Designing a nanobody against an Arthrobacter protein phosphatase

The target is a serine/threonine protein phosphatase from Arthrobacter, possibly a single domain of it.

Target sequence: MVTPLPAQNTFDHLRSSDGEHVGYINLTQDGRFVPFDLLHRQRAEPMDLDEAENLLDELGLRMFTEDWWLIRDGQQEKVLICEIRRDSISVARAMPGTIAKSVDLTETIDLPLPTDRLVQTGQSA

Starting nanobody, numbered sequentially along the chain: QVQLVESGGALVQPGGSLRLSCAASGFTYPIVFARWYRQAPGKEREWVAGMYDLIDKISYEDSVKGRFTISRDDARNTVYLQMNSLKPEDTAVYYCNVYAGRSYWGQGTQVTVSS

A model of the two together, with the target as the first chain:
Amino acid sequence: MVTPLPAQNTFDHLRSSDGEHVGYINLTQDGRFVPFDLLHRQRAEPMDLDEAENLLDELGLRMFTEDWWLIRDGQQEKVLICEIRRDSISVARAMPGTIAKSVDLTETIDLPLPTDRLVQTGQSA
Amino acid sequence: QVQLVESGGALVQPGGSLRLSCAASGFTYPIVFARWYRQAPGKEREWVAGMYDLIDKISYEDSVKGRFTISRDDARNTVYLQMNSLKPEDTAVYYCNVYAGRSYWGQGTQVTVSS
Repeated sequence: MVTPLPAQNTFDHLRSSDGEHVGYINLTQDGRFVPFDLLHRQRAEPMDLDEAENLLDELGLRMFTEDWWLIRDGQQEKVLICEIRRDSISVARAMPGTIAKSVDLTETIDLPLPTDRLVQTGQSA
Repeated sequence: QVQLVESGGALVQPGGSLRLSCAASGFTYPIVFARWYRQAPGKEREWVAGMYDLIDKISYEDSVKGRFTISRDDARNTVYLQMNSLKPEDTAVYYCNVYAGRSYWGQGTQVTVSS
């Protein structure tokens, strides 16, 4: 089951090195901060602001280079992330036998965020 | 260039008042919250007050409640700390902290309350 970003008190976080949007931070009622990545996944328990910022800066945009599998018709299909928008994500099938990051752009699939249809290597879905 | 510049720190007698200012410039992302911290010599920096505009929440550390007021002037992009009924234990360097896509800190302004 996926949980949406908290609707209140959630702010964009921009990476200090280049200003790229790398995630979100939620301010809790007791003054702590919860980091969420671009896929809206909670990445740690509530923490201090600088810790949440550092965590998201370290995560950065690595999801674009990591392996993902789309759960589709009871199967897992290897995909690459093409684009992440605030409330959706576009993925495409990874083309075997091609140089890295080759995708079939005519077969992109858009998913709402958050989603439980994308899984990573070495983890149970 | 992003800058936060605190001003208004001074030497005052107990019971006096000061208004600290934190002027923000060069920000291209909106400021979503602002906080004041202070650090006395030999002590850790401590939170004093916070203004969380998107949630309409203002909160204060217990020892300053009723004496200090955080406020903001959006037209001047400036955050204030009005400090009344000052006590010697309020002596510290006061720092402005804002979040606008990431957190930023000012250089600090010295407040000295001398008996």

All structures here are predicted, and the binding outcomes are computed from them rather than measured.

Binder I55, in CDR2, rests against target N9. Which way does affinity move with I55→V? Downward, the prediction says. Valine still reaches N9, so the contacts do not explain the loss. The starting nanobody remains the working design.

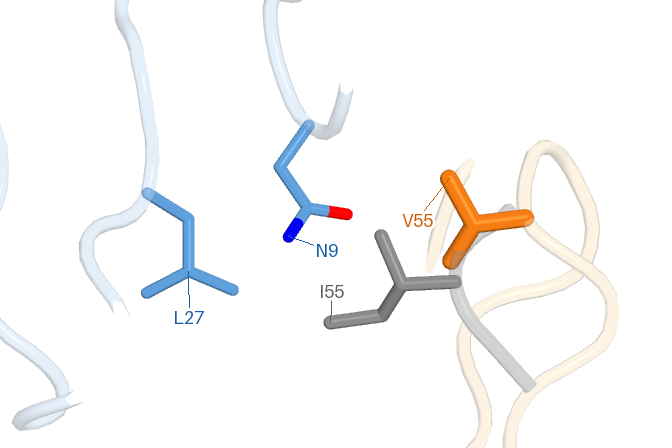
I55→V beside target N9 and L27, with the old side chain gray, the new one orange and target residues blue. Each close-up shows one of several predicted models, with close polar atoms joined by dashes; some don't hold up in repeat predictions, and the text doesn't count them.

Binder Y99, in CDR3, lies against target F11, L49 and E53 and hydrogen-bonds to H13 and the D12 backbone. Would Y99→R hurt binding? Yes, it is predicted to hurt badly. No reliable binding arrangement emerges, perhaps because flexible, charged arginine cannot replace a ring among hydrophobic neighbors.

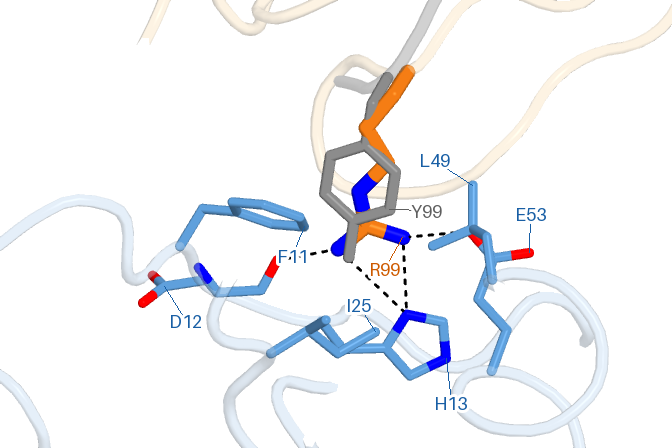
Y99→R among target F11, H13, L49 and E53.

Binder V32, in CDR1, touches target F11. Does the V32→L variant lose or gain affinity? It gains predicted affinity and becomes the working design. Leucine also meets F11, and its extra bulk may fit that ring better. Elsewhere, binder R35 now reaches target L49, and binder I55 reaches target Q29.

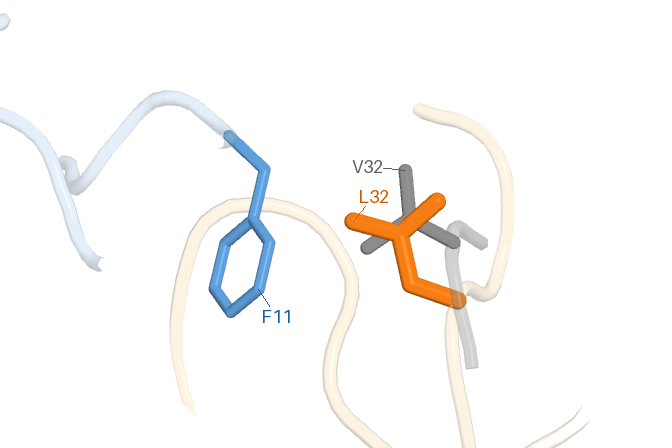
V32→L beside target F11.

Binder K57 only grazes target Q29, D30 and G31, while binder G101 makes backbone hydrogen bonds to target H13 and L14. Where does affinity go with K57→H and G101→Y? Upward, as modelled, and both substitutions carry forward. Histidine settles against target D30. Tyrosine keeps the backbone bonds and covers target F11, D12 and L14, plausibly burying surface that glycine cannot, though either substitution could be responsible.

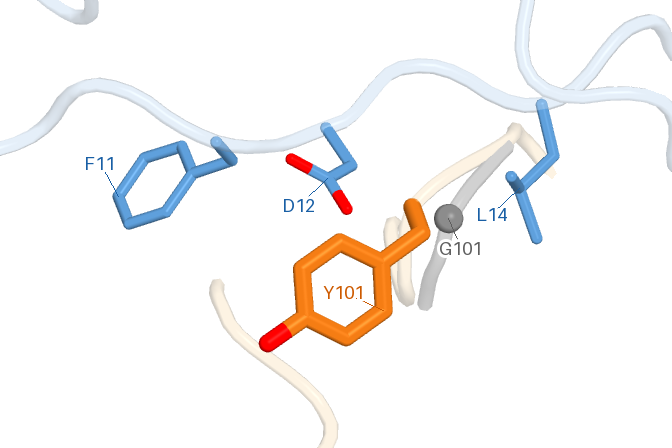
G101→Y with target F11, D12 and L14.

Binder L54 contacts target F11, and binder N97 just brushes target L49. Would L54→I with N97→K weaken binding? No, it should help, and both join the working design. Isoleucine touches target N9 as well as F11. Lysine forms salt bridges with target D50 and E53, and binder R35 gains one with target D48. Matching this acidic patch is a likely benefit, but neither substitution is tested alone.

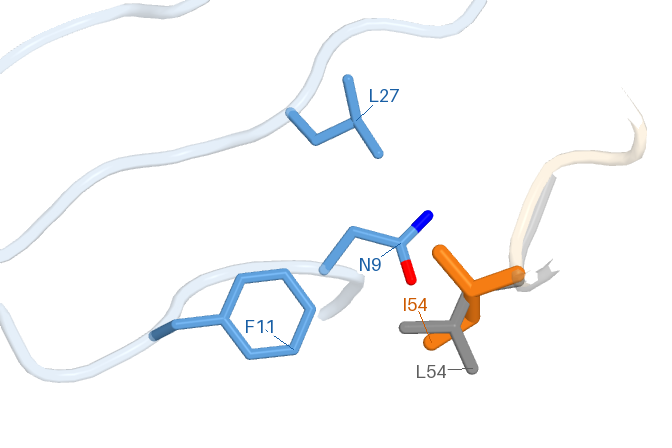
L54→I with target N9, F11 and L27.

Binder I55 now lies against target L27 and Q29, while binder Y99 hydrogen-bonds to target H13 and touches L49 and E53. Is affinity lost or gained with I55→A and Y99→N? A large loss is predicted, so the pair is dropped. The complex cannot be modelled with confidence; both smaller side chains may leave gaps.

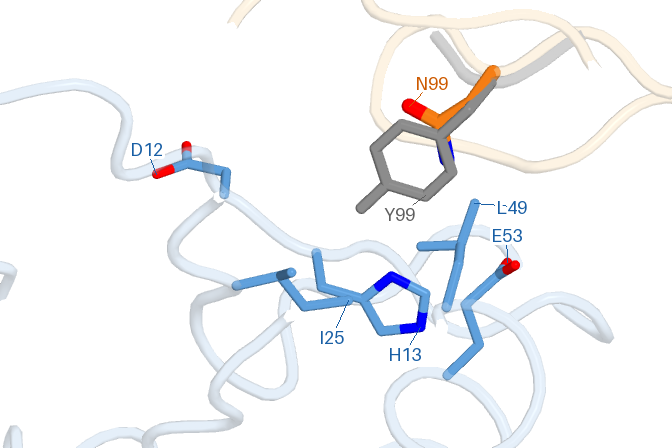
Y99→N, laid onto the earlier design's pose, near target H13, L49 and E53.

Binder L32 touches target F11, and binder S103 hydrogen-bonds to target E53 through both backbone and side chain. In which direction do L32→I and S103→M move affinity? Sharply downward, by prediction. Isoleucine retains F11, but methionine trades the E53 bonds for contact with target L49, and binder Y99 loses its bond to target H13. Hydrophobic contact seems a poor exchange for these polar links.

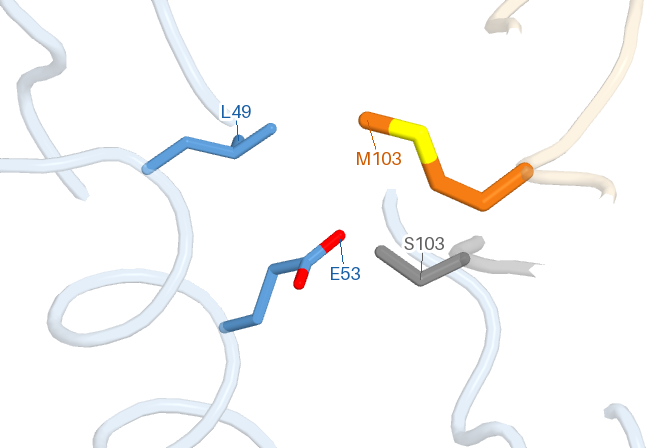
S103→M beside target L49 and E53.

Would L32→M and S103→L, replacing the same partners of target F11 and E53, hurt binding? Yes, they are expected to hurt greatly. Methionine still meets F11, but leucine scarcely reaches E53, and binder Y99 again loses its bond to target H13. The missing serine hydroxyl is a plausible shared cause, although position 32 changes in both trials.

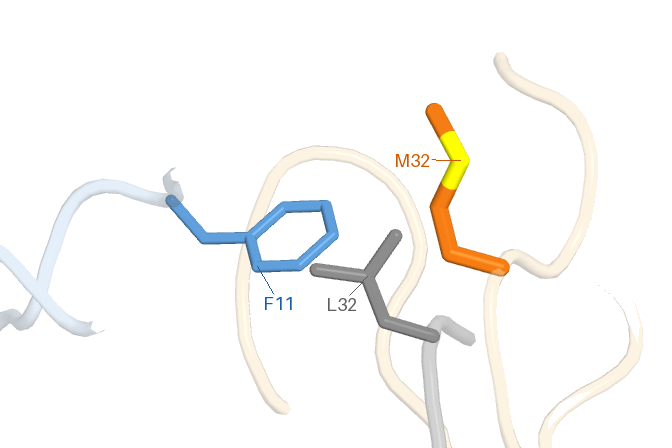
L32→M beside target F11.

Binder H57 rests on the target loop at D30 and G31, and binder S103 holds target E53. Does a variant with H57→R and S103→R lose or gain affinity? It loses heavily in the prediction. Binder R57 keeps the D30 contact, while R103 forms a salt bridge with target E53 and a hydrogen bond to S16. Yet binder Y99 loses its bond to target H13, suggesting that a favorable charge pair cannot make up for disturbed neighbors.

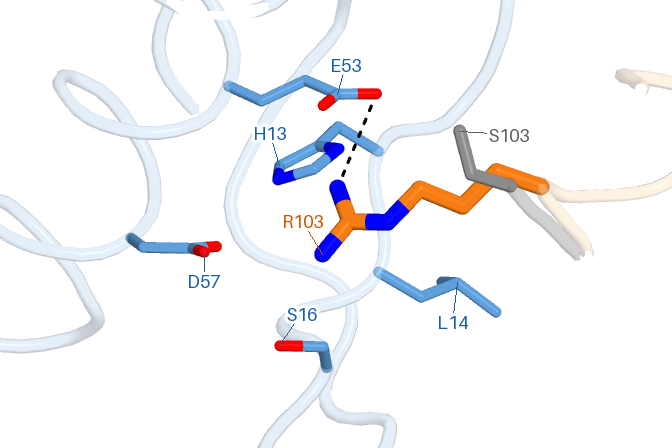
S103→R near target H13, S16 and E53, with the old binder laid onto the new pose.

Binder Y101 covers target F11, D12 and L14, while binder R102 touches L14 and hydrogen-bonds to the target backbone at R15 and S16. Which way does affinity go with Y101→R and R102→Y? Far downward, as computed. The new tyrosine contacts target D12 and L14. The new arginine forms a salt bridge with D12 but sits near target R86, so charge repulsion and lost coverage of F11 may both contribute.

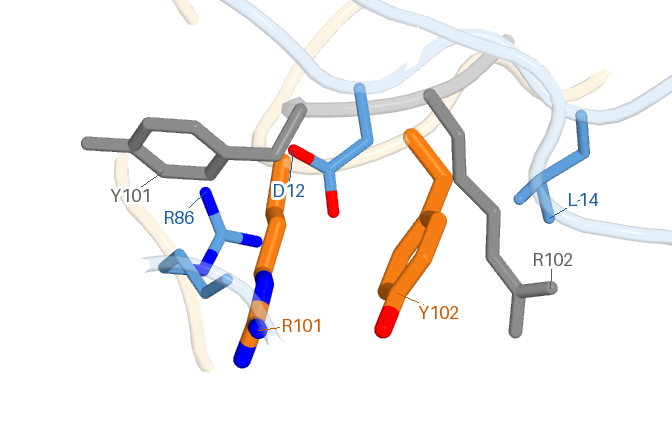
Y101→R and R102→Y near target D12, L14 and R86, with the old binder laid onto the new pose.

Binder L32 meets target F11, and binder Y99 bonds to target H13. Would L32→S with Y99→F harm binding? Yes, it is predicted to weaken. Serine still touches F11, and phenylalanine lies against target F11 and L49 without bonding to H13. The tyrosine hydroxyl may therefore matter, although shrinking position 32 could also carry a cost.

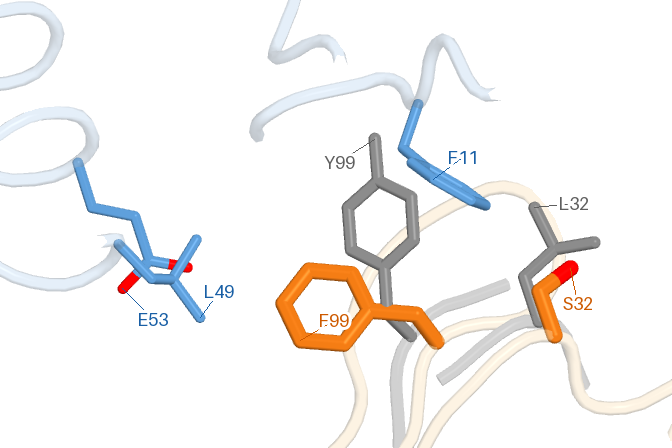
L32→S and Y99→F near target F11, L49 and E53, with the old binder laid onto the new pose.

Binder I55 contacts target L27 and Q29, and binder Y101 spans target F11, D12 and L14. Do I55→F and Y101→S bring a loss or a gain in affinity? A large predicted loss. Phenylalanine adds contacts with target N9 and T28, while serine keeps its hold on L14 but gives up F11 and D12. Losing the ring at 101 may outweigh the added contacts, or phenylalanine may itself fit poorly.

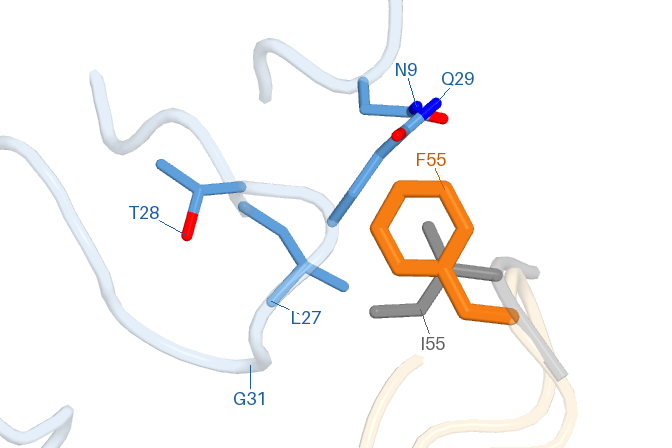
I55→F with target N9, L27, T28 and Q29.

Binder Y99 sits among target H13, L49 and E53. Where does Y99→H take affinity? Steeply downward, according to the prediction. Histidine contacts only target F11, and binder S103 loses its backbone bond to target E53. Although aromatic and polar, histidine is probably too short to do tyrosine's job.

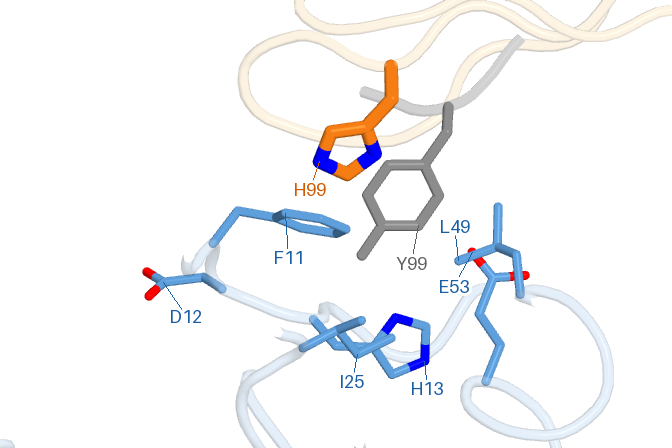
Y99→H among target F11, H13, L49 and E53.

Binder Y101 and R102 lie along the target stretch from F11 to S16. Would Y101→K with R102→W hurt binding? Yes, a severe loss is expected. Tryptophan touches target L14 but lacks arginine's bonds to the target backbone. Lysine makes a backbone bond with target D12 and, like arginine at 101, approaches target R86, again suggesting that positive charge is unwelcome there.

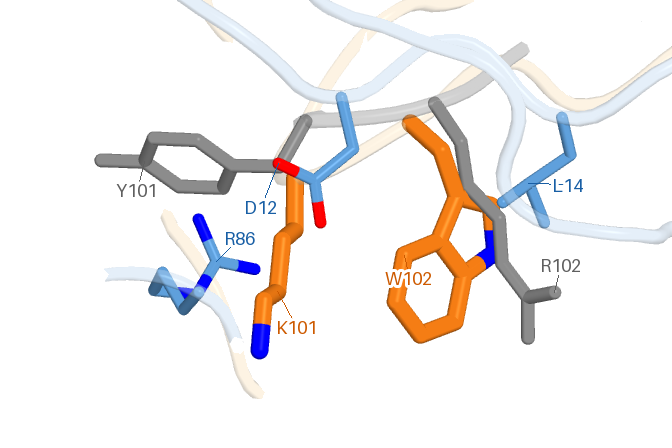
Y101→K and R102→W near target D12, L14 and R86, with the old binder laid onto the new pose.

Binder Y99 combines a hydrogen bond to target H13 with packing against L49 and E53. Does Y99→Q lose or gain affinity? It is predicted to lose a great deal, and no dependable bound structure results. Glutamine can form hydrogen bonds, but presumably cannot supply the ring's broad, rigid surface.

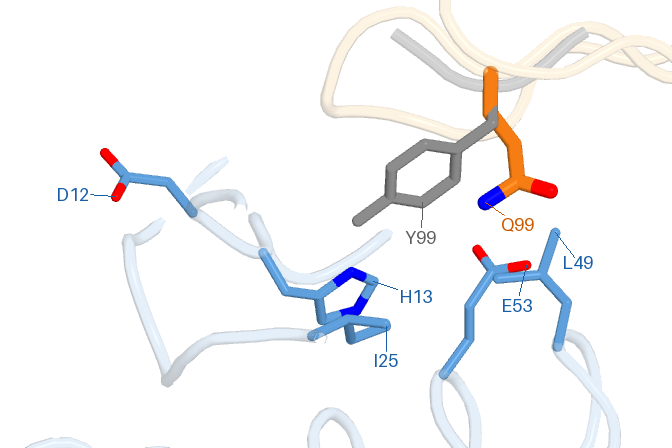
Y99→Q, laid onto the earlier design's pose, near target H13, L49 and E53.

Binder L32 leans on target F11, and binder Y99 on target H13, L49 and E53. Which way do L32→I and Y99→K shift affinity? Downward, in the model. Both new side chains touch F11, and lysine hydrogen-bonds to the target D12 backbone. That probably compensates only partly for tyrosine's lost contacts.

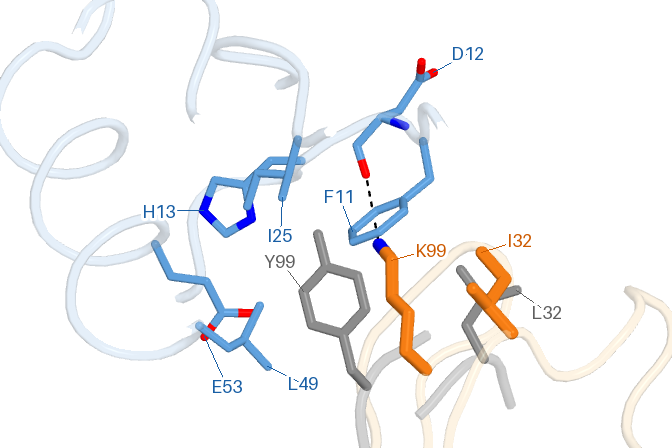
L32→I and Y99→K with target F11, D12, H13, L49 and E53.

The best design overall carries V32→L, L54→I, K57→H, N97→K and G101→Y. Its interface is confidently modelled, and it is predicted to bind far better than the starting nanobody.

Final sequence: QVQLVESGGALVQPGGSLRLSCAASGFTYPILFARWYRQAPGKEREWVAGMYDIIDHISYEDSVKGRFTISRDDARNTVYLQMNSLKPEDTAVYYCKVYAYRSYWGQGTQVTVSS

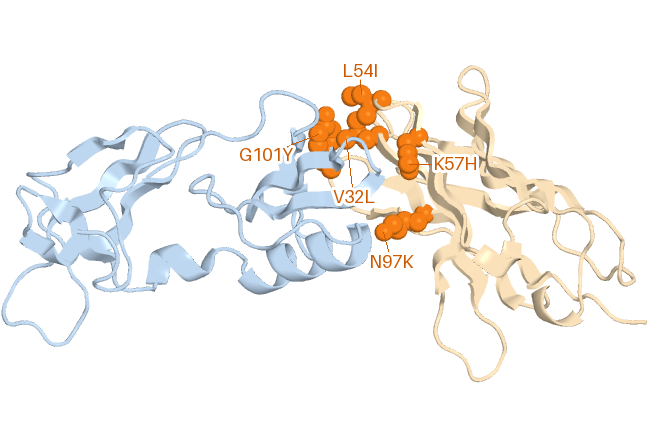
The whole final complex, with the target pale blue, the binder pale orange and side chains that differ from the start as orange spheres.

The predictions favor surrounding target F11 with hydrophobic and aromatic side chains, here binder L32, F33, I54 and Y101. Of the retained substitutions, only leucine at 32 shows a benefit in isolation. Binder I55 and H57 cover the target stretch from L27 to G31, while positively charged binder R35 and K97 complement target D48, D50 and E53. Binder position 99 favors tyrosine over every replacement tried, apparently because it both packs against the target helix and bonds to target H13. Binder R102 and the small, polar S103 supply hydrogen bonds to the target backbone and E53, respectively.

The predictions argue against replacing binder Y99 or shortening I55. With less certainty, since these substitutions come in pairs, they also disfavor bulky residues at binder position 103, aromatic residues at 102, and small or positively charged residues at 101, where a long basic side chain approaches target R86.